Biochemist: Which surface of the target does this binder cover? The target is a Roadblock/LAMTOR2 domain-containing protein from a Candidatus Helarchaeota archaeon.

Target sequence: MSYDDLVNNIMTQNPSITAIAIESNGSIIYQTSNWDLSGDLSSVIGIWSSSQGGGSLNIQGIKYICLEVIPERLIATNVKGQGHIVAFKGNSGNRIITYVSPDGDTRGALAVLTELAAYF

Starting minibinder, 70 residues: PPSIREILQAIIYTLYDIYRRIIRLLDALLGDSPDYEELVDEAEDLFEREVRFIHRLIAEVDRAERRRRR

In silico complex, binder last:
Amino acid sequence: MSYDDLVNNIMTQNPSITAIAIESNGSIIYQTSNWDLSGDLSSVIGIWSSSQGGGSLNIQGIKYICLEVIPERLIATNVKGQGHIVAFKGNSGNRIITYVSPDGDTRGALAVLTELAAYF
Amino acid sequence: PPSIREILQAIIYTLYDIYRRIIRLLDALLGDSPDYEELVDEAEDLFEREVRFIHRLIAEVDRAERRRRR
Repeated sequence: MSYDDLVNNIMTQNPSITAIAIESNGSIIYQTSNWDLSGDLSSVIGIWSSSQGGGSLNIQGIKYICLEVIPERLIATNVKGQGHIVAFKGNSGNRIITYVSPDGDTRGALAVLTELAAYF
Repeated sequence: PPSIREILQAIIYTLYDIYRRIIRLLDALLGDSPDYEELVDEAEDLFEREVRFIHRLIAEVDRAERRRRR
């Protein structure tokens, strides 16, 4: 399955997921055209690898407070209603990082990523 | 039954729901106030501090569990 096909599948299953980036070995290997995470990636990976279990992220001017950070996943949210970050480590070790619209369900987004973990 | 860590994580999601409601209320009642942005920023700061505290409790539970496994 190509990354174009994977992303189309994810967004079809959960339309609240509106932007996606895929990371491999510290680099973006795919991202949707509406989102450029290249400048923010190192801070995301840094927080995800932290033993502190949390913190905050700034992505394209929006502050997300981390609600859950474990090796398998990261969930962060903007408490002012500007959206959420839901991220998951796939079976290959690649990481998918998604933006979820403000009225979207982060647990539903996580479920879609978990189901498709074999493809990234 | 849920572990202590799972309970603490659920509290974080509950705090998020509470602060979303507080900020929606601030917007509905005080959105035109000159103090609105300051109040919203204060709510965000309080939320972040409380989440940080719960993450610290999770870390302490993890440490205590590691000690007991020996």

Structural biologist: The binder's two helices cover strands and neighboring loops, where the target offers a hydrophobic patch of I65, L67 and V79, bordered by charged K63, E68 and K80. All structures and binding outcomes here are computed, with no binder made or tested.

Biochemist: Taking that design as the baseline, what is expected from the first trial, the binder mutations Q9K/Y16T/E48K?

Structural biologist: Binding is likely impaired. Binder K9 loses glutamine's hydrogen bond to the target's L67 backbone and sits near positive target R73. T16 gives up most of tyrosine's packing, and K48 forfeits the salt bridge to target K63, though it hydrogen-bonds to target S56. Both charge mismatch and lost packing could contribute.

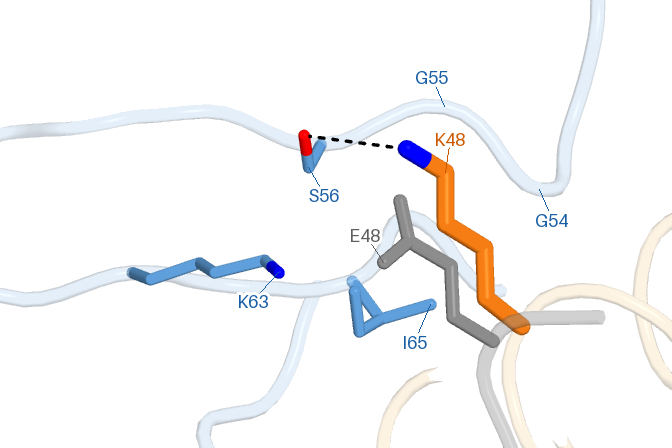
E48K is shown with the old side chain gray, the new one orange, and target G54, G55, S56, K63 and I65 blue. Here and below, any dashes link polar atoms that lie close in one sampled model; the text follows the consensus of the predictions, so the two can differ.

Biochemist: How does P1G/R52N compare: better, worse or equivalent?

Structural biologist: A better binder, by prediction, and the new baseline. Binder position 1 has no steady contact either way. N52 hydrogen-bonds to the target's G55 backbone, where arginine makes no lasting contact, and binder H55 switches a backbone bond from target L67 to C66. A short amide may suit the glycine loop, but neither mutation is isolated.

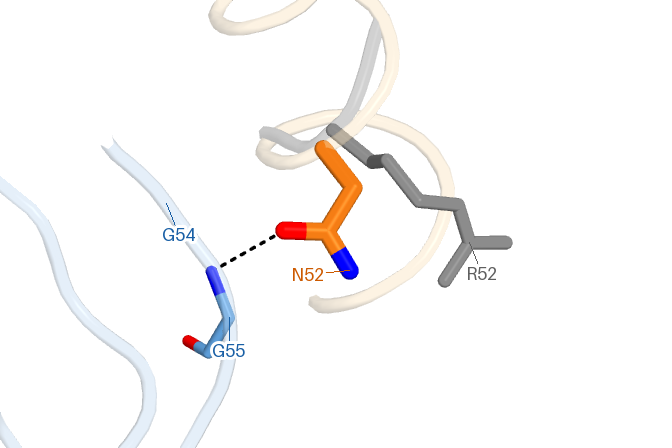
R52N is shown beside target G54 and G55.

Biochemist: Does I12L/E44R affect binding?

Structural biologist: It seems to: predicted binding weakens greatly. Binder L12 still meets target L67, but R44 loses the salt bridge to target K80 and the contact with V79. The pose shifts, and binder Y16 and R20 also leave target V79. Placing arginine against a lysine may drive the rearrangement.

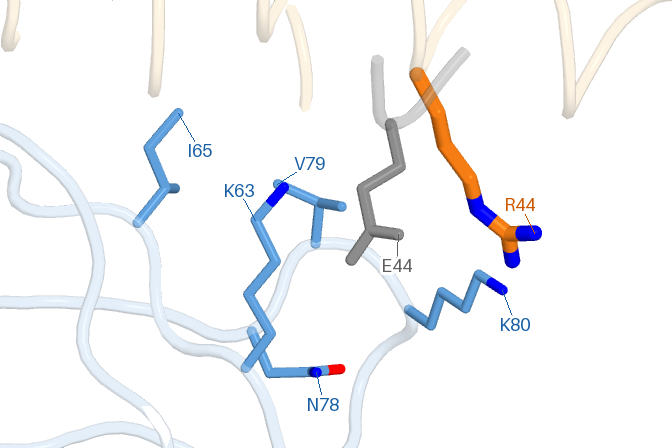
E44R is shown with target K63, I65, N78, V79 and K80.

Biochemist: Would I23V/D41F outcompete the baseline?

Structural biologist: Plausibly not; they are predicted to be evenly matched. The shorter binder V23 only grazes target V79 and K80, and F41 finds no steady partner. The salt bridges from binder positions 41 and 44 to target K80 disappear, suggesting that they contribute little.

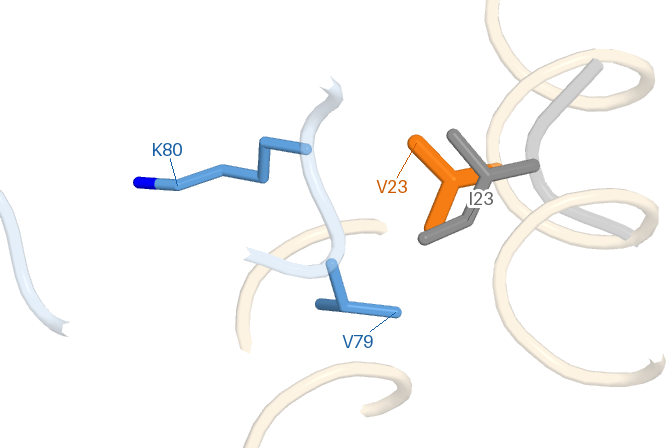
I23V is shown beside target V79 and K80.

Biochemist: What is the expected outcome of Y16A/I23M/E44Y?

Structural biologist: Binding is likely improved, and this becomes the baseline. Binder Y44 trades glutamate's salt bridge for packing across target K63, I65, N78, V79 and K80, with hydrogen bonds to N78 and the K63 backbone. M23 reaches target K80 as well as V79, while A16 keeps only the contact with target L67. Tyrosine's broad ring and polar tip offer a plausible explanation, though the mutations arrive together.

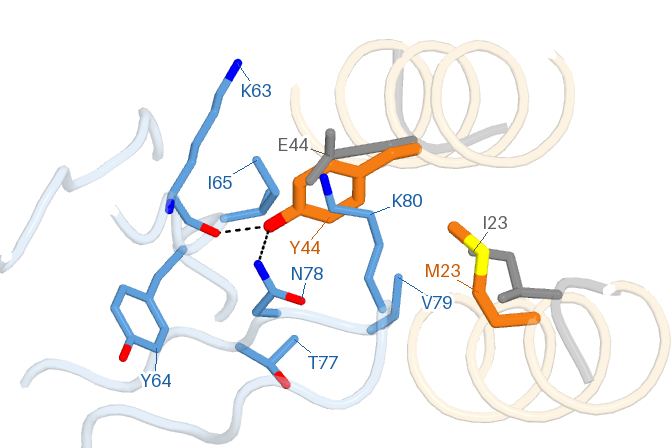
E44Y and I23M are shown with target residues including K63, I65, N78, V79 and K80.

Biochemist: Is A10E/Y13F/E60R better, worse or equivalent?

Structural biologist: Equivalent in the predictions, so the baseline stays. Binder E10 gains a salt bridge to target R107. F13 loses the hydrogen bond to target E68 but keeps its ring against L67, I75 and R107, and binder position 60 remains out of contact. The polar changes may be minor or may cancel.

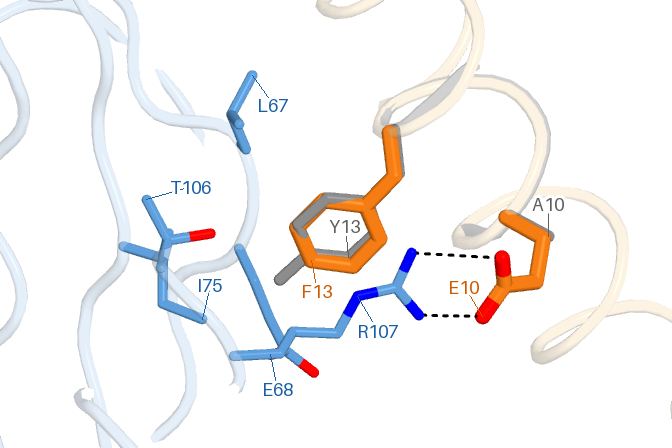
Y13F and A10E are shown with target L67, E68, I75, T106 and R107.

Biochemist: Tell me whether Y44F/E48T changes binding.

Structural biologist: It appears to: modelled binding weakens. Binder F44 preserves the ring's packing but has no hydroxyl to bond with target N78 and the K63 backbone. T48 still touches target I65 but loses the salt bridge to K63. With packing retained, the missing polar interactions are the likely cost.

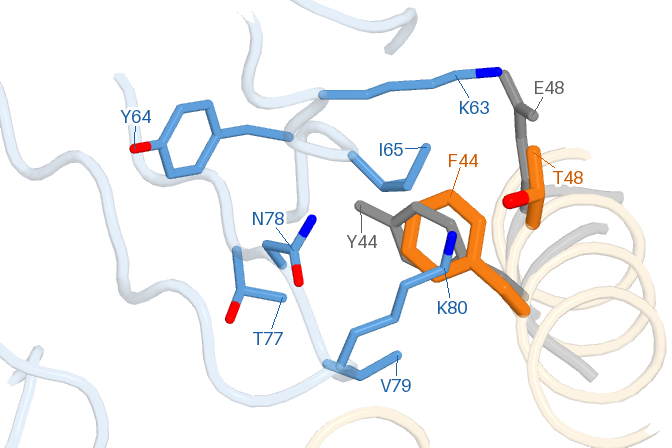
Y44F and E48T are shown with target residues including K63, I65 and N78.

Biochemist: Would M23V/V40K/Y44E beat the baseline for the target?

Structural biologist: No, it would be expected to lose. Binder V23 lets go of target V79, and K40 keeps valine's contact with target K80 while bringing a like charge. E44 restores a salt bridge to that lysine but gives up tyrosine's contacts with target K63, I65 and N78, which looks like a poor exchange.

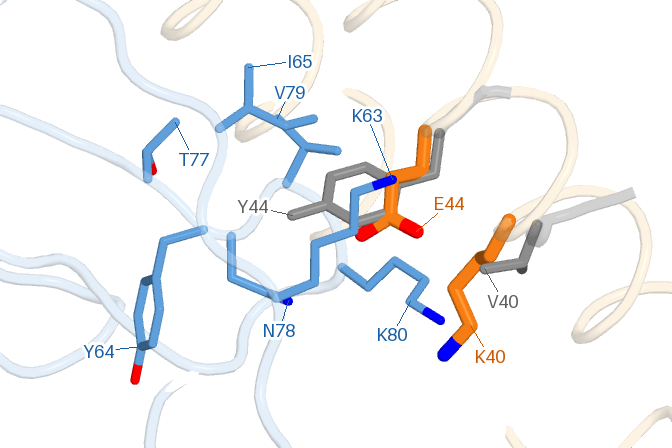
Y44E and V40K are shown with target residues including K63, N78, V79 and K80.

Biochemist: What should I expect from A16L/V40L/F47A?

Structural biologist: Binding is predicted to be severely impaired. Binder F47 rests against target I65, T77 and V79, whereas A47 only brushes I65. L16 reaches more of that patch than alanine does, and L40 stays against target K80. Added bulk on the first helix apparently cannot replace the ring on the second.

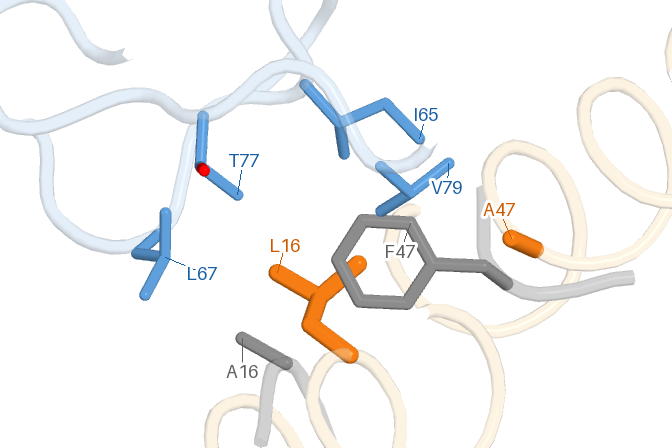
A16L and F47A are shown with target I65, L67, T77 and V79.

Biochemist: How would you rate Y13V/F47I against the baseline?

Structural biologist: A far worse binder, as modelled. Binder V13 loses tyrosine's contacts with target L67, E68, I75 and R107, while I47 keeps target I65 but loses T77 and V79. Both replacements are hydrophobic, so reach and shape probably matter too.

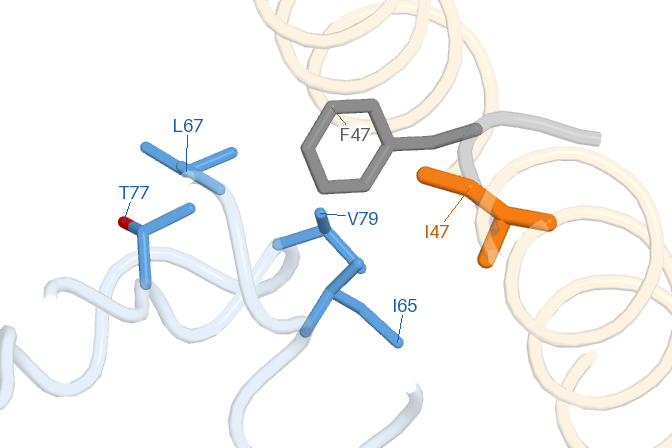
F47I is shown with target I65, L67, T77 and V79.

Biochemist: Does D41E/F47L/N52K make a difference?

Structural biologist: It seems to: computed binding weakens sharply. Binder L47 retains target I65 and V79 but loses T77, and binder Y13, Y19 and Y44 each lose some packing. Binder positions 41 and 52 have at most glancing contacts before or after. Leucine may seat the helices less well, though these modest changes do not fully explain so large a drop.

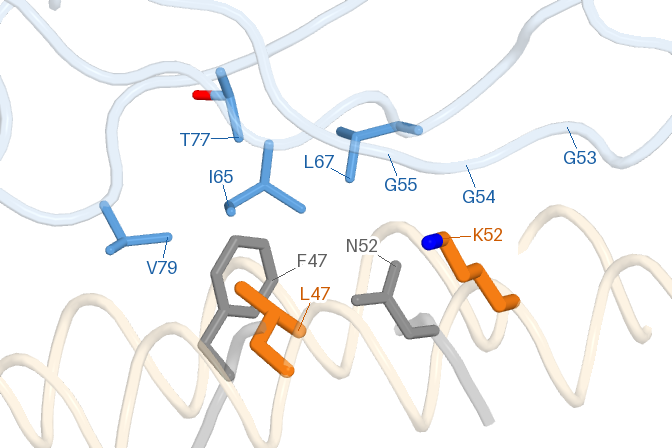
F47L and N52K are shown with target residues including G54, G55, I65, T77 and V79.

Biochemist: Would I12Y/E48Q/V51D outcompete the baseline?

Structural biologist: No, it is predicted to lose by a wide margin. Its placement is too uncertain to assign new contacts. In the baseline, binder I12 touches target L67, E48 pairs with target K63, and V51 lies against target I65. Crowding, a lost charge pair and a carboxylate on a hydrophobic surface are all possible causes.

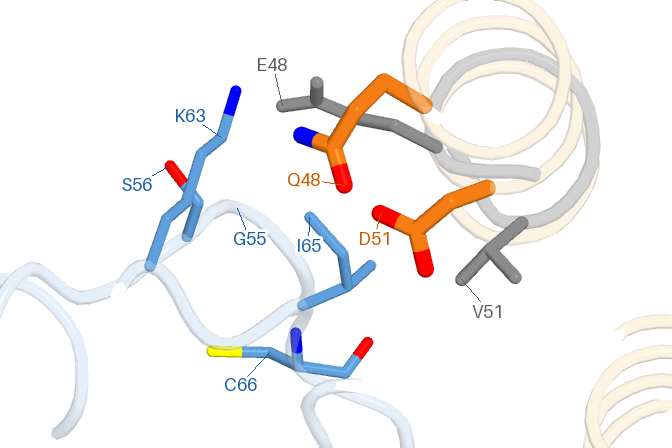
E48Q and V51D are shown with the variant laid onto the baseline's pose, near target G55, S56, K63, I65 and C66.

Biochemist: What is the forecast for Y13H/A16D/H55M?

Structural biologist: Binding is likely impaired. Binder H13 merely skims target R107, giving up tyrosine's packing, and D16 puts a charge where alanine meets target L67. M55 adds contact with target V69 but loses the bond to the C66 backbone. More polar surroundings may suit target L67 poorly.

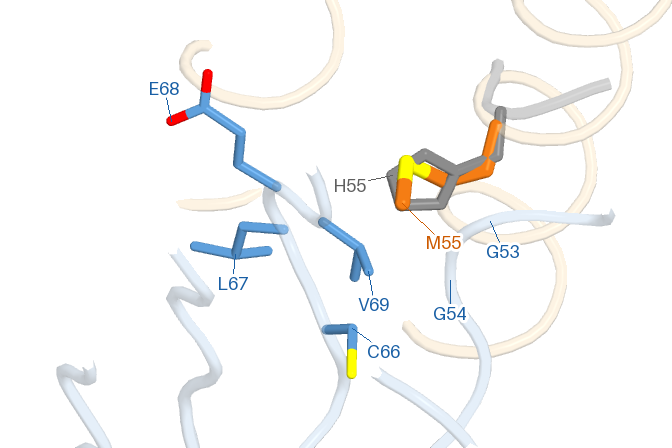
H55M is shown with target residues including G54, C66, L67 and V69.

Biochemist: Evaluate Q9N/Y44W: better, worse or equivalent?

Structural biologist: Worse, according to the prediction. The shorter binder N9 loses the hydrogen bond to the target's L67 backbone and scarcely reaches E68. W44 covers the same target residues as tyrosine without its hydrogen bonds. Either position may depend on precise placement of a polar group.

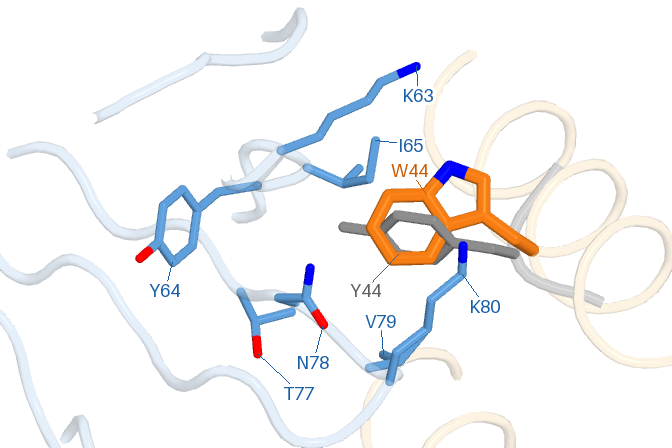
Y44W is shown with target residues including K63, I65, N78, V79 and K80.

Biochemist: Is binding affected by Y44F/E48K/A59K?

Structural biologist: Apparently so: it is predicted to weaken. Binder F44 loses tyrosine's hydrogen bonds and its contact with target N78, while K48 replaces attraction to target K63 with a nearby like charge. Binder K59 newly touches target Q52, seemingly without making up the difference.

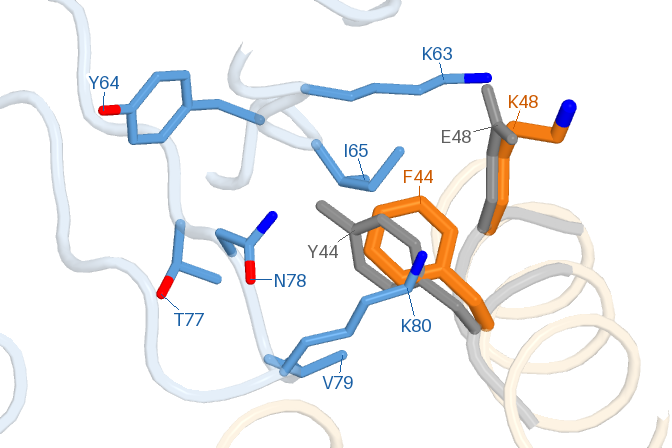
Y44F and E48K are shown with target residues including K63, I65 and N78.

Biochemist: Would Y13F/M23V win against the baseline?

Structural biologist: Plausibly not; the predictions put them level. Binder F13 keeps target L67 and I75 while losing E68 and R107, and V23 has only faint contact with target V79 and K80. Binder Y44 gains a bond to the target's T77 backbone. Neither the hydroxyl at 13 nor methionine's reach at 23 looks essential.

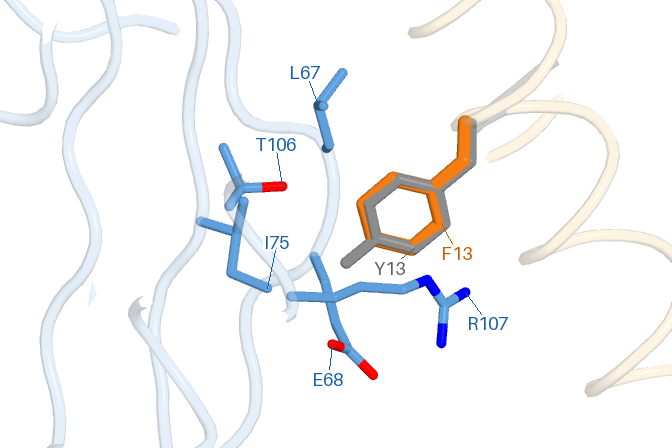
Y13F is shown with target L67, E68, I75, T106 and R107.

Biochemist: What outcome is expected for Q9H/R24Q/Y44W?

Structural biologist: Binding is likely impaired. Binder H9 stays against target E68 but loses the L67 backbone bond, and position 24 has no steady contact either way. W44 again keeps the packing without bonding to target K63 or N78, so a larger ring seems not to compensate for the missing hydrogen bonds.

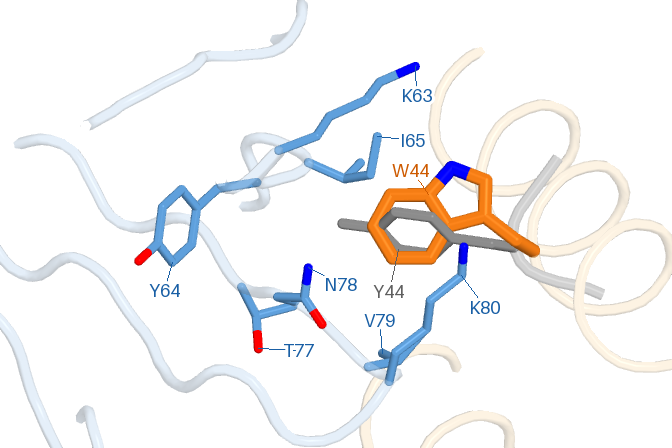
Y44W is shown among target residues including K63, N78 and K80.

Biochemist: Is Y13F/D35E a better, worse or equivalent binder?

Structural biologist: Equivalent, as computed. Binder position 35 stays off the target with either acid, making this the cleanest look at Y13F. The ring holds on to target L67 and I75, and the lost contacts with target E68 and R107 appear dispensable.

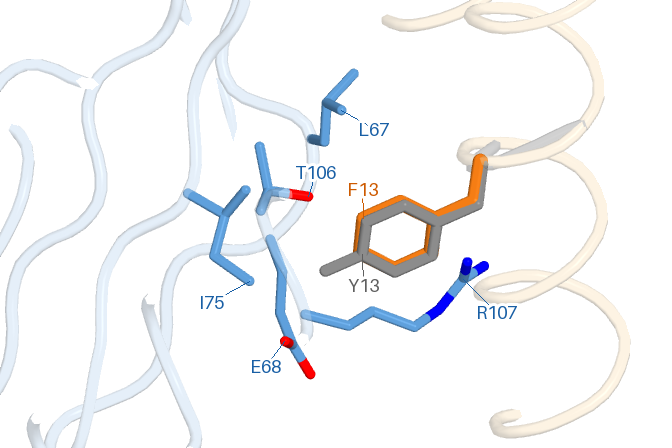
Y13F is shown near target L67, E68, I75, T106 and R107.

Biochemist: Does Y13F/F47M alter binding?

Structural biologist: It doesn't appear to in the predictions. Binder F13 behaves as before, and M47 keeps target I65 and V79 while losing T77. Leucine at 47 has those same contacts in a far worse variant, so contacts alone do not explain the difference. Flexible methionine may fit better, or new bonds from binder Y44 and N52 to the target backbone may compensate.

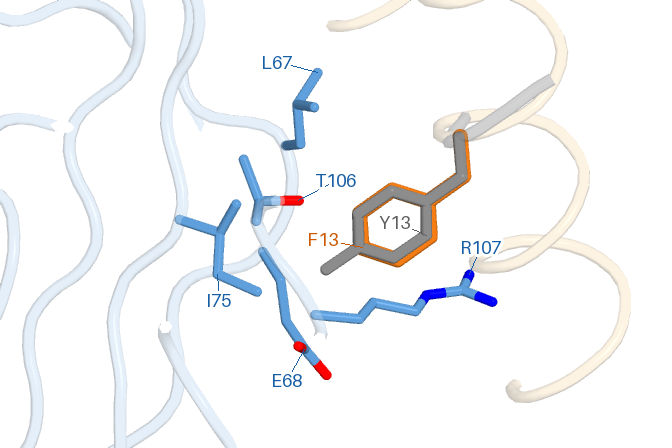
Y13F is shown alongside target L67, E68, I75, T106 and R107.

Biochemist: Which design is best overall?

Structural biologist: The baseline carrying P1G/Y16A/I23M/E44Y/R52N. It is predicted to bind better than the start, with a confidently modelled interface.

Final sequence: GPSIREILQAIIYTLADIYRRIMRLLDALLGDSPDYEELVDEAYDLFEREVNFIHRLIAEVDRAERRRRR

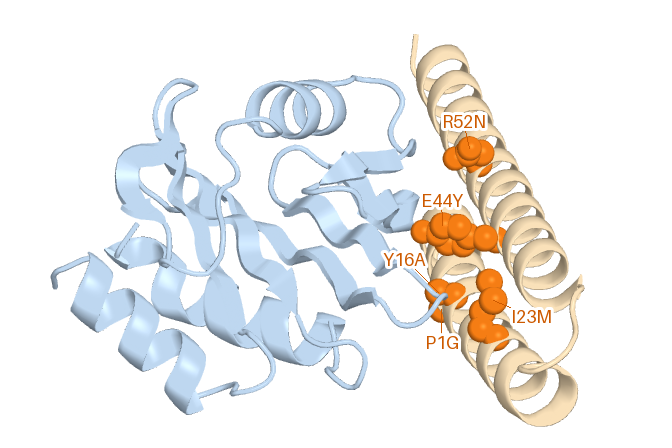
The whole final complex is shown with the target pale blue, the binder pale orange, and side chains that differ from the start as orange spheres.

Biochemist: What does this target want from a binder?

Structural biologist: The predictions favor well-fitted hydrophobic packing edged with hydrogen bonds, although each position's role is inferred from combined mutations. At binder position 44 they favor tyrosine, which lies between target K63 and the N78 to K80 stretch and bonds to both. At 47 they favor phenylalanine or methionine over target I65 and V79, and at 13, tyrosine or phenylalanine against target L67 and I75.

Around that core, they favor keeping binder Q9 and H55 for bonds to the target backbone, E48 opposite target K63, and nonpolar I12, A16 and V51 on the hydrophobic patch. Binder position 23 looks more forgiving, and salt bridges to target K80 seem optional.

They disfavor positive charge at binder positions 9, 44 and 48, aspartate at 16 or 51, valine or histidine at 13, and alanine, isoleucine or leucine at 47. At 44, they also weigh against aromatic rings that lack tyrosine's hydroxyl.